A site built from strands and loops poses an awkward chemical problem: a binder has to cover hydrophobic side chains while leaving nearby charges and backbone groups with partners or with water. The target here was the preprotein translocase subunit SecB from Oscillibacter, and the binder was a nanobody. All the structures and outcomes below came from a computational model and remain unverified predictions.

Target sequence: MVNVDLVFQKVPELHIKINFNPNEEKNLEIGVNSPFSINYADDNKHYTAILEQRVVSKDDPEQFSIYLKIEGYFDCDEITNDQMKKEVHVQSYYRLFPYAQSLVAQMCVVAGLPPLMIKPIKMSFEDVVITPK

Starting nanobody: QVQLQESGGGLVQAGGSLRLSCAASGNTFSINTMGWYRQAPGKEREFVASIFLGRITLYADSVKGRFTISRDNAKNTVYLQMNSLKPEDTAVYYCAVNEGLSVYNPEGVDYWGQGTQVTVSS

This is the structural model for those sequences.
Amino acid sequence: MVNVDLVFQKVPELHIKINFNPNEEKNLEIGVNSPFSINYADDNKHYTAILEQRVVSKDDPEQFSIYLKIEGYFDCDEITNDQMKKEVHVQSYYRLFPYAQSLVAQMCVVAGLPPLMIKPIKMSFEDVVITPK
Amino acid sequence: QVQLQESGGGLVQAGGSLRLSCAASGNTFSINTMGWYRQAPGKEREFVASIFLGRITLYADSVKGRFTISRDNAKNTVYLQMNSLKPEDTAVYYCAVNEGLSVYNPEGVDYWGQGTQVTVSS
Repeated sequence: MVNVDLVFQKVPELHIKINFNPNEEKNLEIGVNSPFSINYADDNKHYTAILEQRVVSKDDPEQFSIYLKIEGYFDCDEITNDQMKKEVHVQSYYRLFPYAQSLVAQMCVVAGLPPLMIKPIKMSFEDVVITPK
Repeated sequence: QVQLQESGGGLVQAGGSLRLSCAASGNTFSINTMGWYRQAPGKEREFVASIFLGRITLYADSVKGRFTISRDNAKNTVYLQMNSLKPEDTAVYYCAVNEGLSVYNPEGVDYWGQGTQVTVSS
């Protein structure tokens, strides 16, 4: 199994909007989308993992939305084949996701809402799509 | 502790409707999310629908447009209206509550109901 090491992370962007219509009782259906991707350095020993958390009310995003982008900077064993890329992808997702989960919950609390805990998907090697350079 | 009382399951023909109910009692002050999961024989328990803060809803793709979740906040009761039922909806349906919103993962649920059987015949 390929070894990976999260060196540091940063949050380039976060937003929360809460502007419920006080005269409306209807339910707000939300959507949750959590894209995850990896950009490898040319040396195949370093990479940036990018995880986004997107929560919006589907019919009226101005009433409720959450956005978080978190970047993780990783070292790894030299990657020489696609199976190693799949291992890196899955491991990096599970290493970075807890930070994103915590931050979304904290954003909710700061905004006066109960914590929203977005759970990770169950990711396997078959879920990983490798795009050629 | 929170106790959950489920009702409304049963046998129904394909294309029919059922309405599930789940009443929460006990120490309910911190319940922020109520919802439904289901488990078909030989399958893992899967997310169906949830309601957060009494009005924010999320649905699994497989039930969108057919199922509607709602909550009576005064009674701490959640409902699942199931329309246009299909044989693949056959499962034990579980009421679930927690302080946060669980999305597609049953491992984060704080309290489960005992389950109610829904059987959809062709």

Residues are numbered sequentially along each chain, without an antibody numbering scheme. Every mutation was in the nanobody, and each mutant was built from, and compared with, the best design so far.

The model could not place the starting nanobody on the target with confidence, so L58, in CDR2, had no dependable contacts when it was changed to the larger, aromatic phenylalanine. L58F ranked lower. Its placement was uncertain too, leaving no structural explanation.

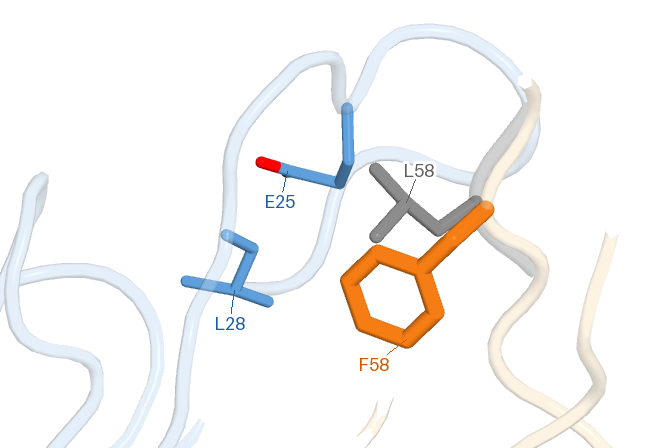
L58F near target E25 and L28, with the old binder laid onto the new pose; close-ups show the old side chain gray, the new one orange and target residues blue. In every panel, a dashed line is a polar contact in that particular model; the text goes by what most predictions agree on, which may be fewer bonds.

F52S replaced a CDR2 ring, also without known partners, with a small hydroxyl side chain. It came out behind in the prediction. No reliable pose emerged, though the loss of hydrophobic surface was a possible cause.

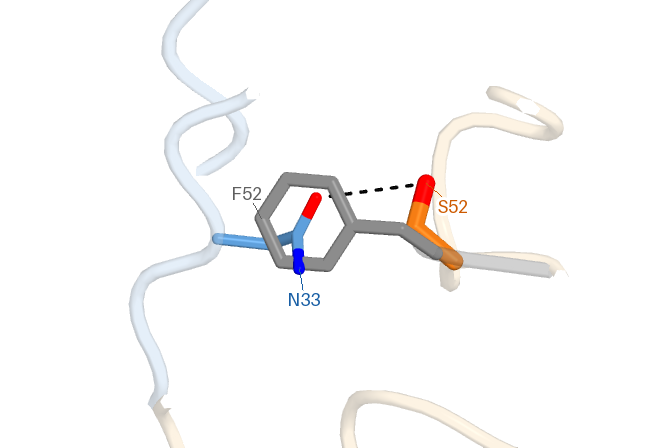
F52S near target N33, with the old binder laid onto the new pose.

Next door, L53V shortened a leucine whose contacts were equally unknown. By the model, this mutant was less likely to bind. Valine has less reach and branches closer to the backbone, but with the pose unresolved, neither could be tied to the result.

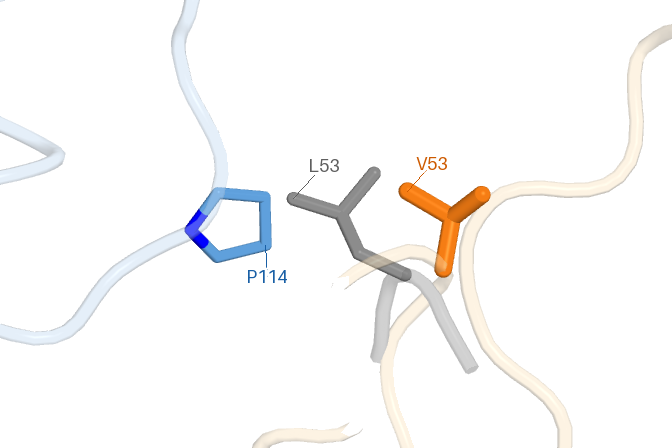
L53V near target P114, with the old binder laid onto the new pose.

F52I returned to the unplaced phenylalanine with a branched aliphatic side chain. The ranking hardly moved, and the starting design was kept. There were still no trustworthy contacts, but comparison with serine suggested that hydrophobic bulk mattered more here than aromaticity.

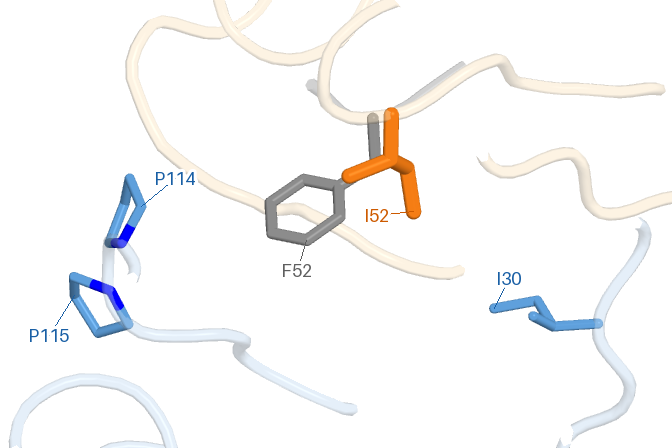
F52I with target I30, P114 and P115.

R55S removed a long, positively charged CDR2 side chain that had no assigned partner. The mutant ranked lower. Serine gave up both reach and charge, and another uncertain pose could not show which mattered.

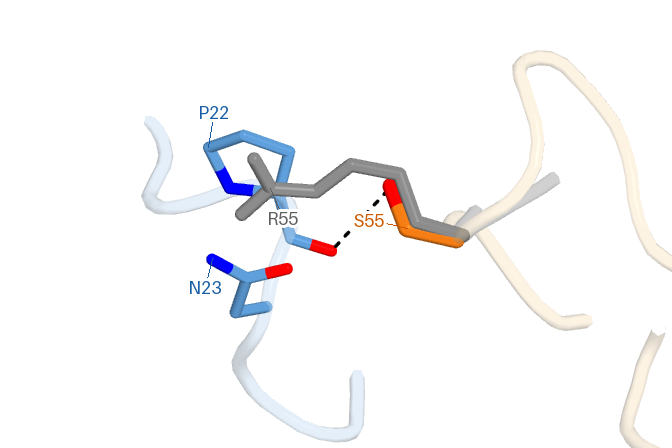
R55S near target P22 and N23, with the old binder laid onto the new pose.

In CDR3, S102N exchanged a serine with no established contacts for a slightly larger amide. It came out ahead in the prediction and became the best design so far. The model now settled on a pose, yet N102 made no consistent contact with the target. An effect on the loop's shape was conceivable, but the contacts did not explain the gain.

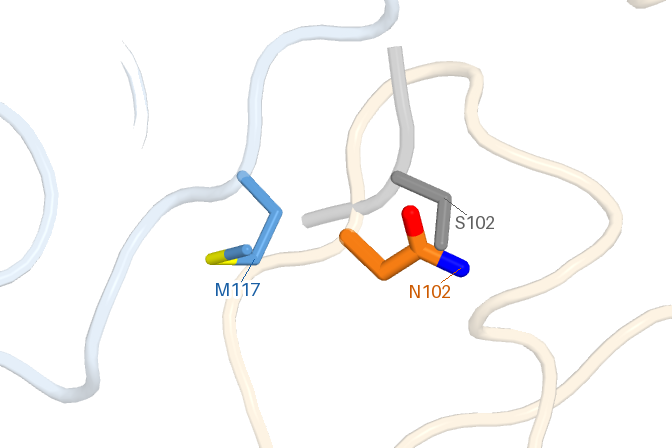
S102N near target M117, with the old binder laid onto the new pose.

G54S added a side chain to a CDR2 glycine that had no persistent hold on the target. This mutant ranked far lower, and the pose became unreliable again. With no contact to lose, the cause was unclear; serine may have altered the turn without offering anything in return.

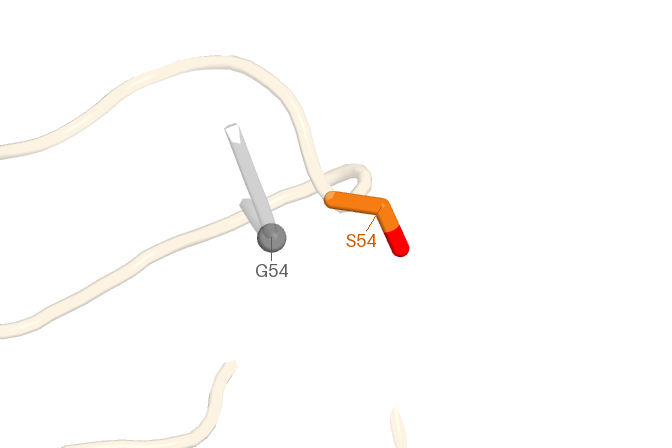
G54S, with no target residue close enough to be drawn.

L58H put a polar ring in place of a leucine that now rested against the target's I30 and V32. The model judged it much less likely to bind and could no longer place it confidently. Histidine was probably a poor match for those aliphatic side chains, in shape, polarity or both.

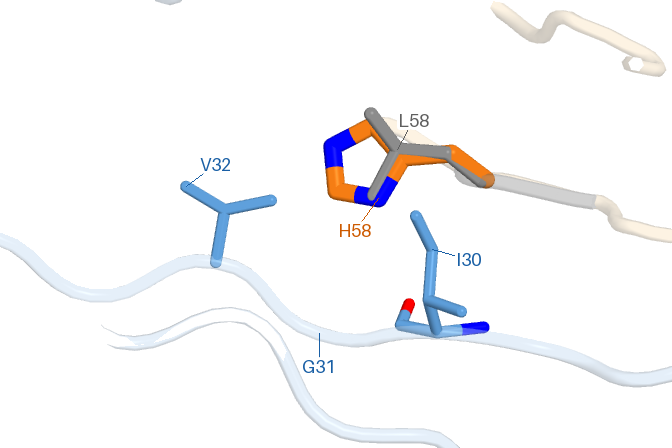
L58H with target I30, G31 and V32, the variant laid onto the earlier design's pose.

I56L moved the branch point of a CDR2 side chain that lay against the target's F20, I30 and F64. It ranked higher and was carried forward. Leucine kept those partners and also reached the target's L28, although the nanobody's L58 lost touch with target V32. Since the two residues are isomers, the gain likely came from shape, with the more distant branch fitting this hydrophobic cluster better.

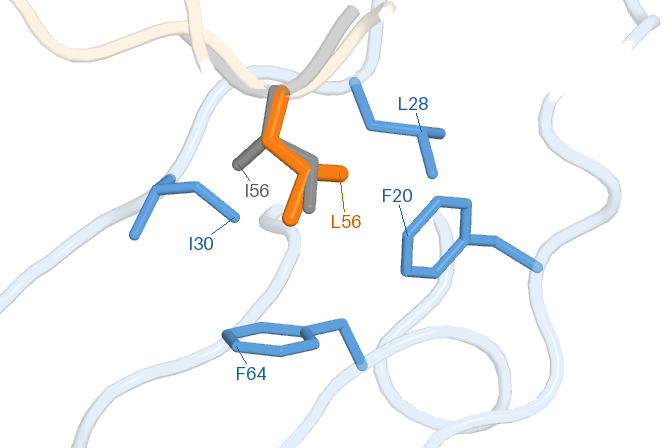
I56L with target F20, L28, I30 and F64.

L58F was then tried on this new background, where the leucine touched only the target's I30. It came out far behind in the prediction, with no dependable pose. Both rings tested here had now fared poorly, one polar and one hydrophobic, which pointed to shape as the likelier common problem.

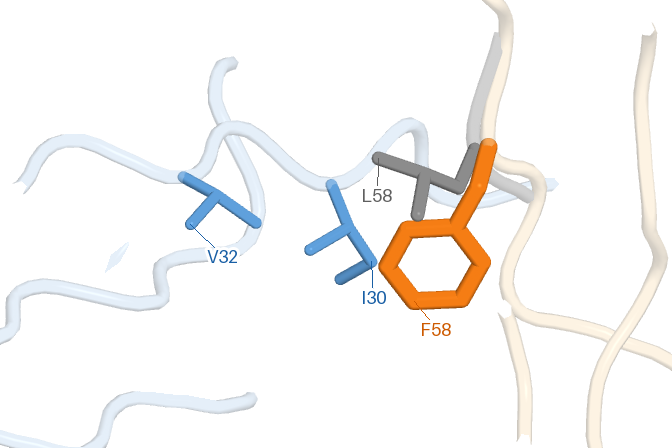
L58F with target I30 and V32, the variant laid onto the earlier design's pose.

L101R introduced a positive charge in CDR3, where the leucine sat against the target's P114 and L116. The ranking fell steeply, and the model lost confidence in the placement. That nonpolar patch presumably offered a guanidinium group little compensation for giving up its water.

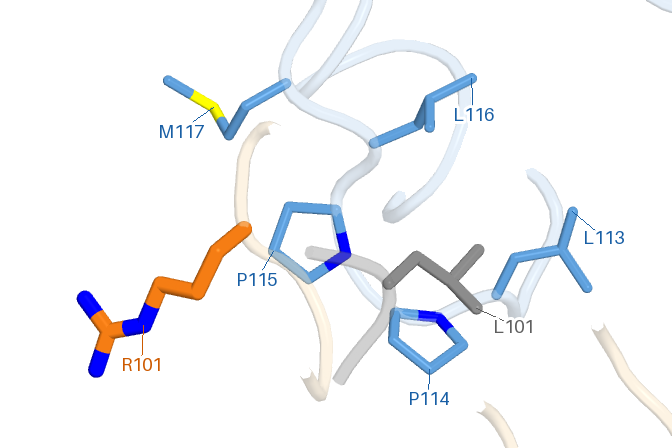
L101R beside target L113 through M117, the variant laid onto the earlier design's pose.

One mutant combined N32D in CDR1 with Y104F in CDR3. N32 only grazed the target's P114, while Y104 lay against the target's I118 and K119 and hydrogen-bonded to the backbone of that lysine. The pair was much less likely to bind, by the model, and gave no reliable pose. Removing the tyrosine hydroxyl may have cost the hydrogen bond, or the new carboxylate may have been unwelcome near a nonpolar patch. Neither mutation was tested alone.

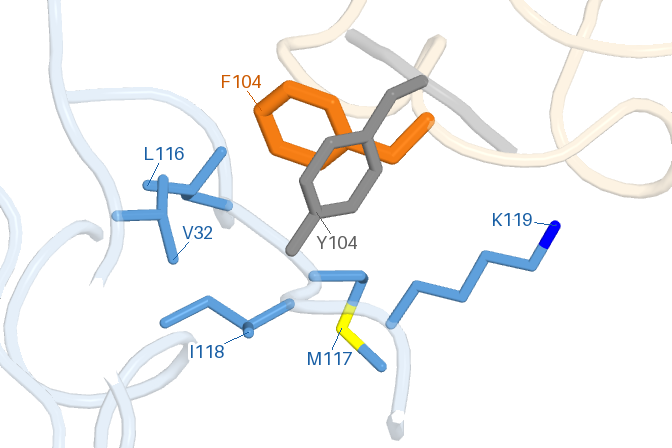
Y104F with target V32 and L116 through K119, the variant laid onto the earlier design's pose.

Another paired G54K with Y59H, both in CDR2. The glycine still had no steady partner, and the tyrosine leaned on the target's E29. This mutant came out ahead in the prediction, and both mutations were kept. K54 lay against the target's P22. H59 stayed against target E29 and added hydrogen bonds to it, including one involving backbone, while the nanobody's T57 also gained a hydrogen bond to that glutamate.

The richer polar network and the new proline contact were both plausible contributors, and the credit could not be divided. Position 54 evidently did not require glycine, at least alongside H59; lysine may have reached a surface that serine was too short to use.

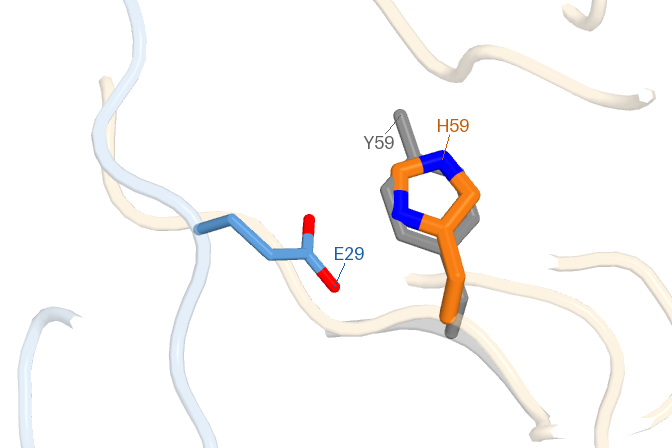
Y59H with target E29.

L101G stripped away the side chain that covered the target's P114 and L116. It ranked lower and was not kept. The glycine formed backbone-to-backbone hydrogen bonds with the target's P115 and M117, and the nanobody's N32 and L53 now pressed against target P114. These additions apparently did not repay the lost hydrophobic contact and the extra flexibility. Taken with the arginine result, this suggested a preference for a nonpolar side chain here.

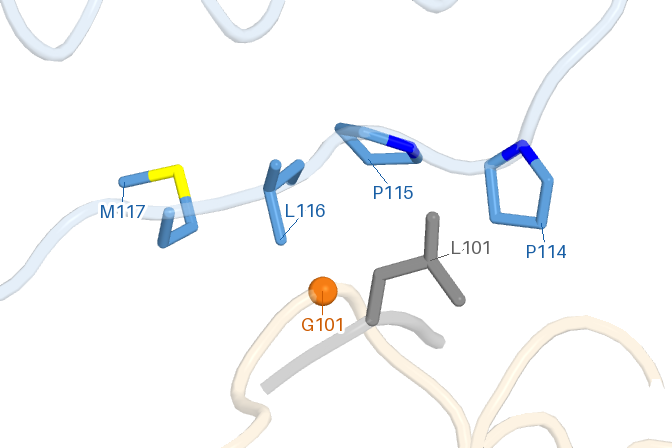
L101G with target P114, P115, L116 and M117.

K54R kept the positive charge on the residue lying against the target's P22 but changed its tip. The prediction came out about level, so lysine stayed. Arginine hydrogen-bonded to that proline's backbone instead, and one modest contact seemed to substitute for the other.

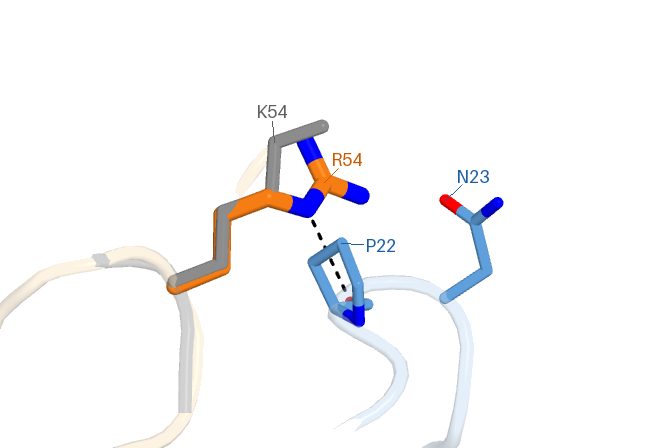
K54R with target P22 and N23.

The best design overall carried G54K, I56L, Y59H and S102N. It ranked far higher than the starting nanobody, although the model was only moderately confident of its interface.

Final nanobody: QVQLQESGGGLVQAGGSLRLSCAASGNTFSINTMGWYRQAPGKEREFVASIFLKRLTLHADSVKGRFTISRDNAKNTVYLQMNSLKPEDTAVYYCAVNEGLNVYNPEGVDYWGQGTQVTVSS

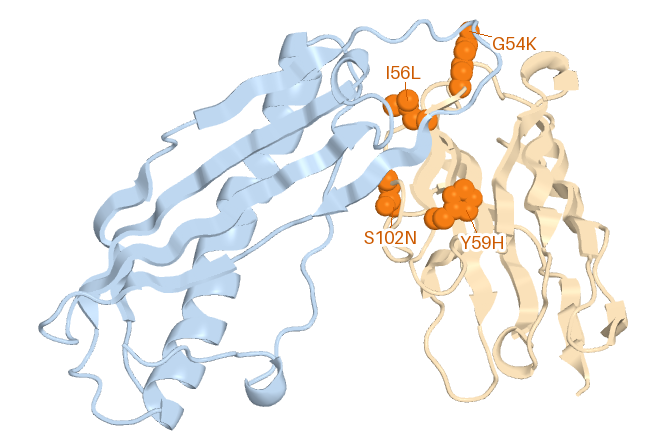
The final complex, with the target pale blue, the nanobody pale orange and side chains that differ from the start as orange spheres.

For this target, the predictions favored a CDR2 that combined backbone pairing with well-fitted hydrophobic side chains. The nanobody's R55 and T57 hydrogen-bonded, backbone to backbone, along the target strand at L28 and I30. Leucine at nanobody position 56 suited the target's F20, L28, I30 and F64, supported by L53 against target F20 and L113 and by a bulky hydrophobic residue at 52 against target I30.

Around that core, the model favored polar partners. The nanobody's R55 formed a salt bridge with target E24 and hydrogen bonds to the backbone of target N21 and K26, which offered a belated explanation for the poorer serine mutant. The nanobody's T57 and H59 engaged target E29, and either lysine or arginine served at 54 beside target P22.

In CDR3, the predictions favored leucine at 101 over target P114 and L116, and asparagine at 102 for reasons the contacts never revealed. The nanobody's Y104, against target V32, I118 and K119, looked worth preserving, though it was never changed alone. In the framework, E44 paired with target K122 and K64 sat near the like-charged target K58, but neither was tested.

The changes the model disfavored were serine at nanobody positions 52, 54 or 55, valine at 53, arginine or glycine at 101, and N32D together with Y104F. It also disfavored rings at 58, even though that leucine had no clear target contact in the final pose.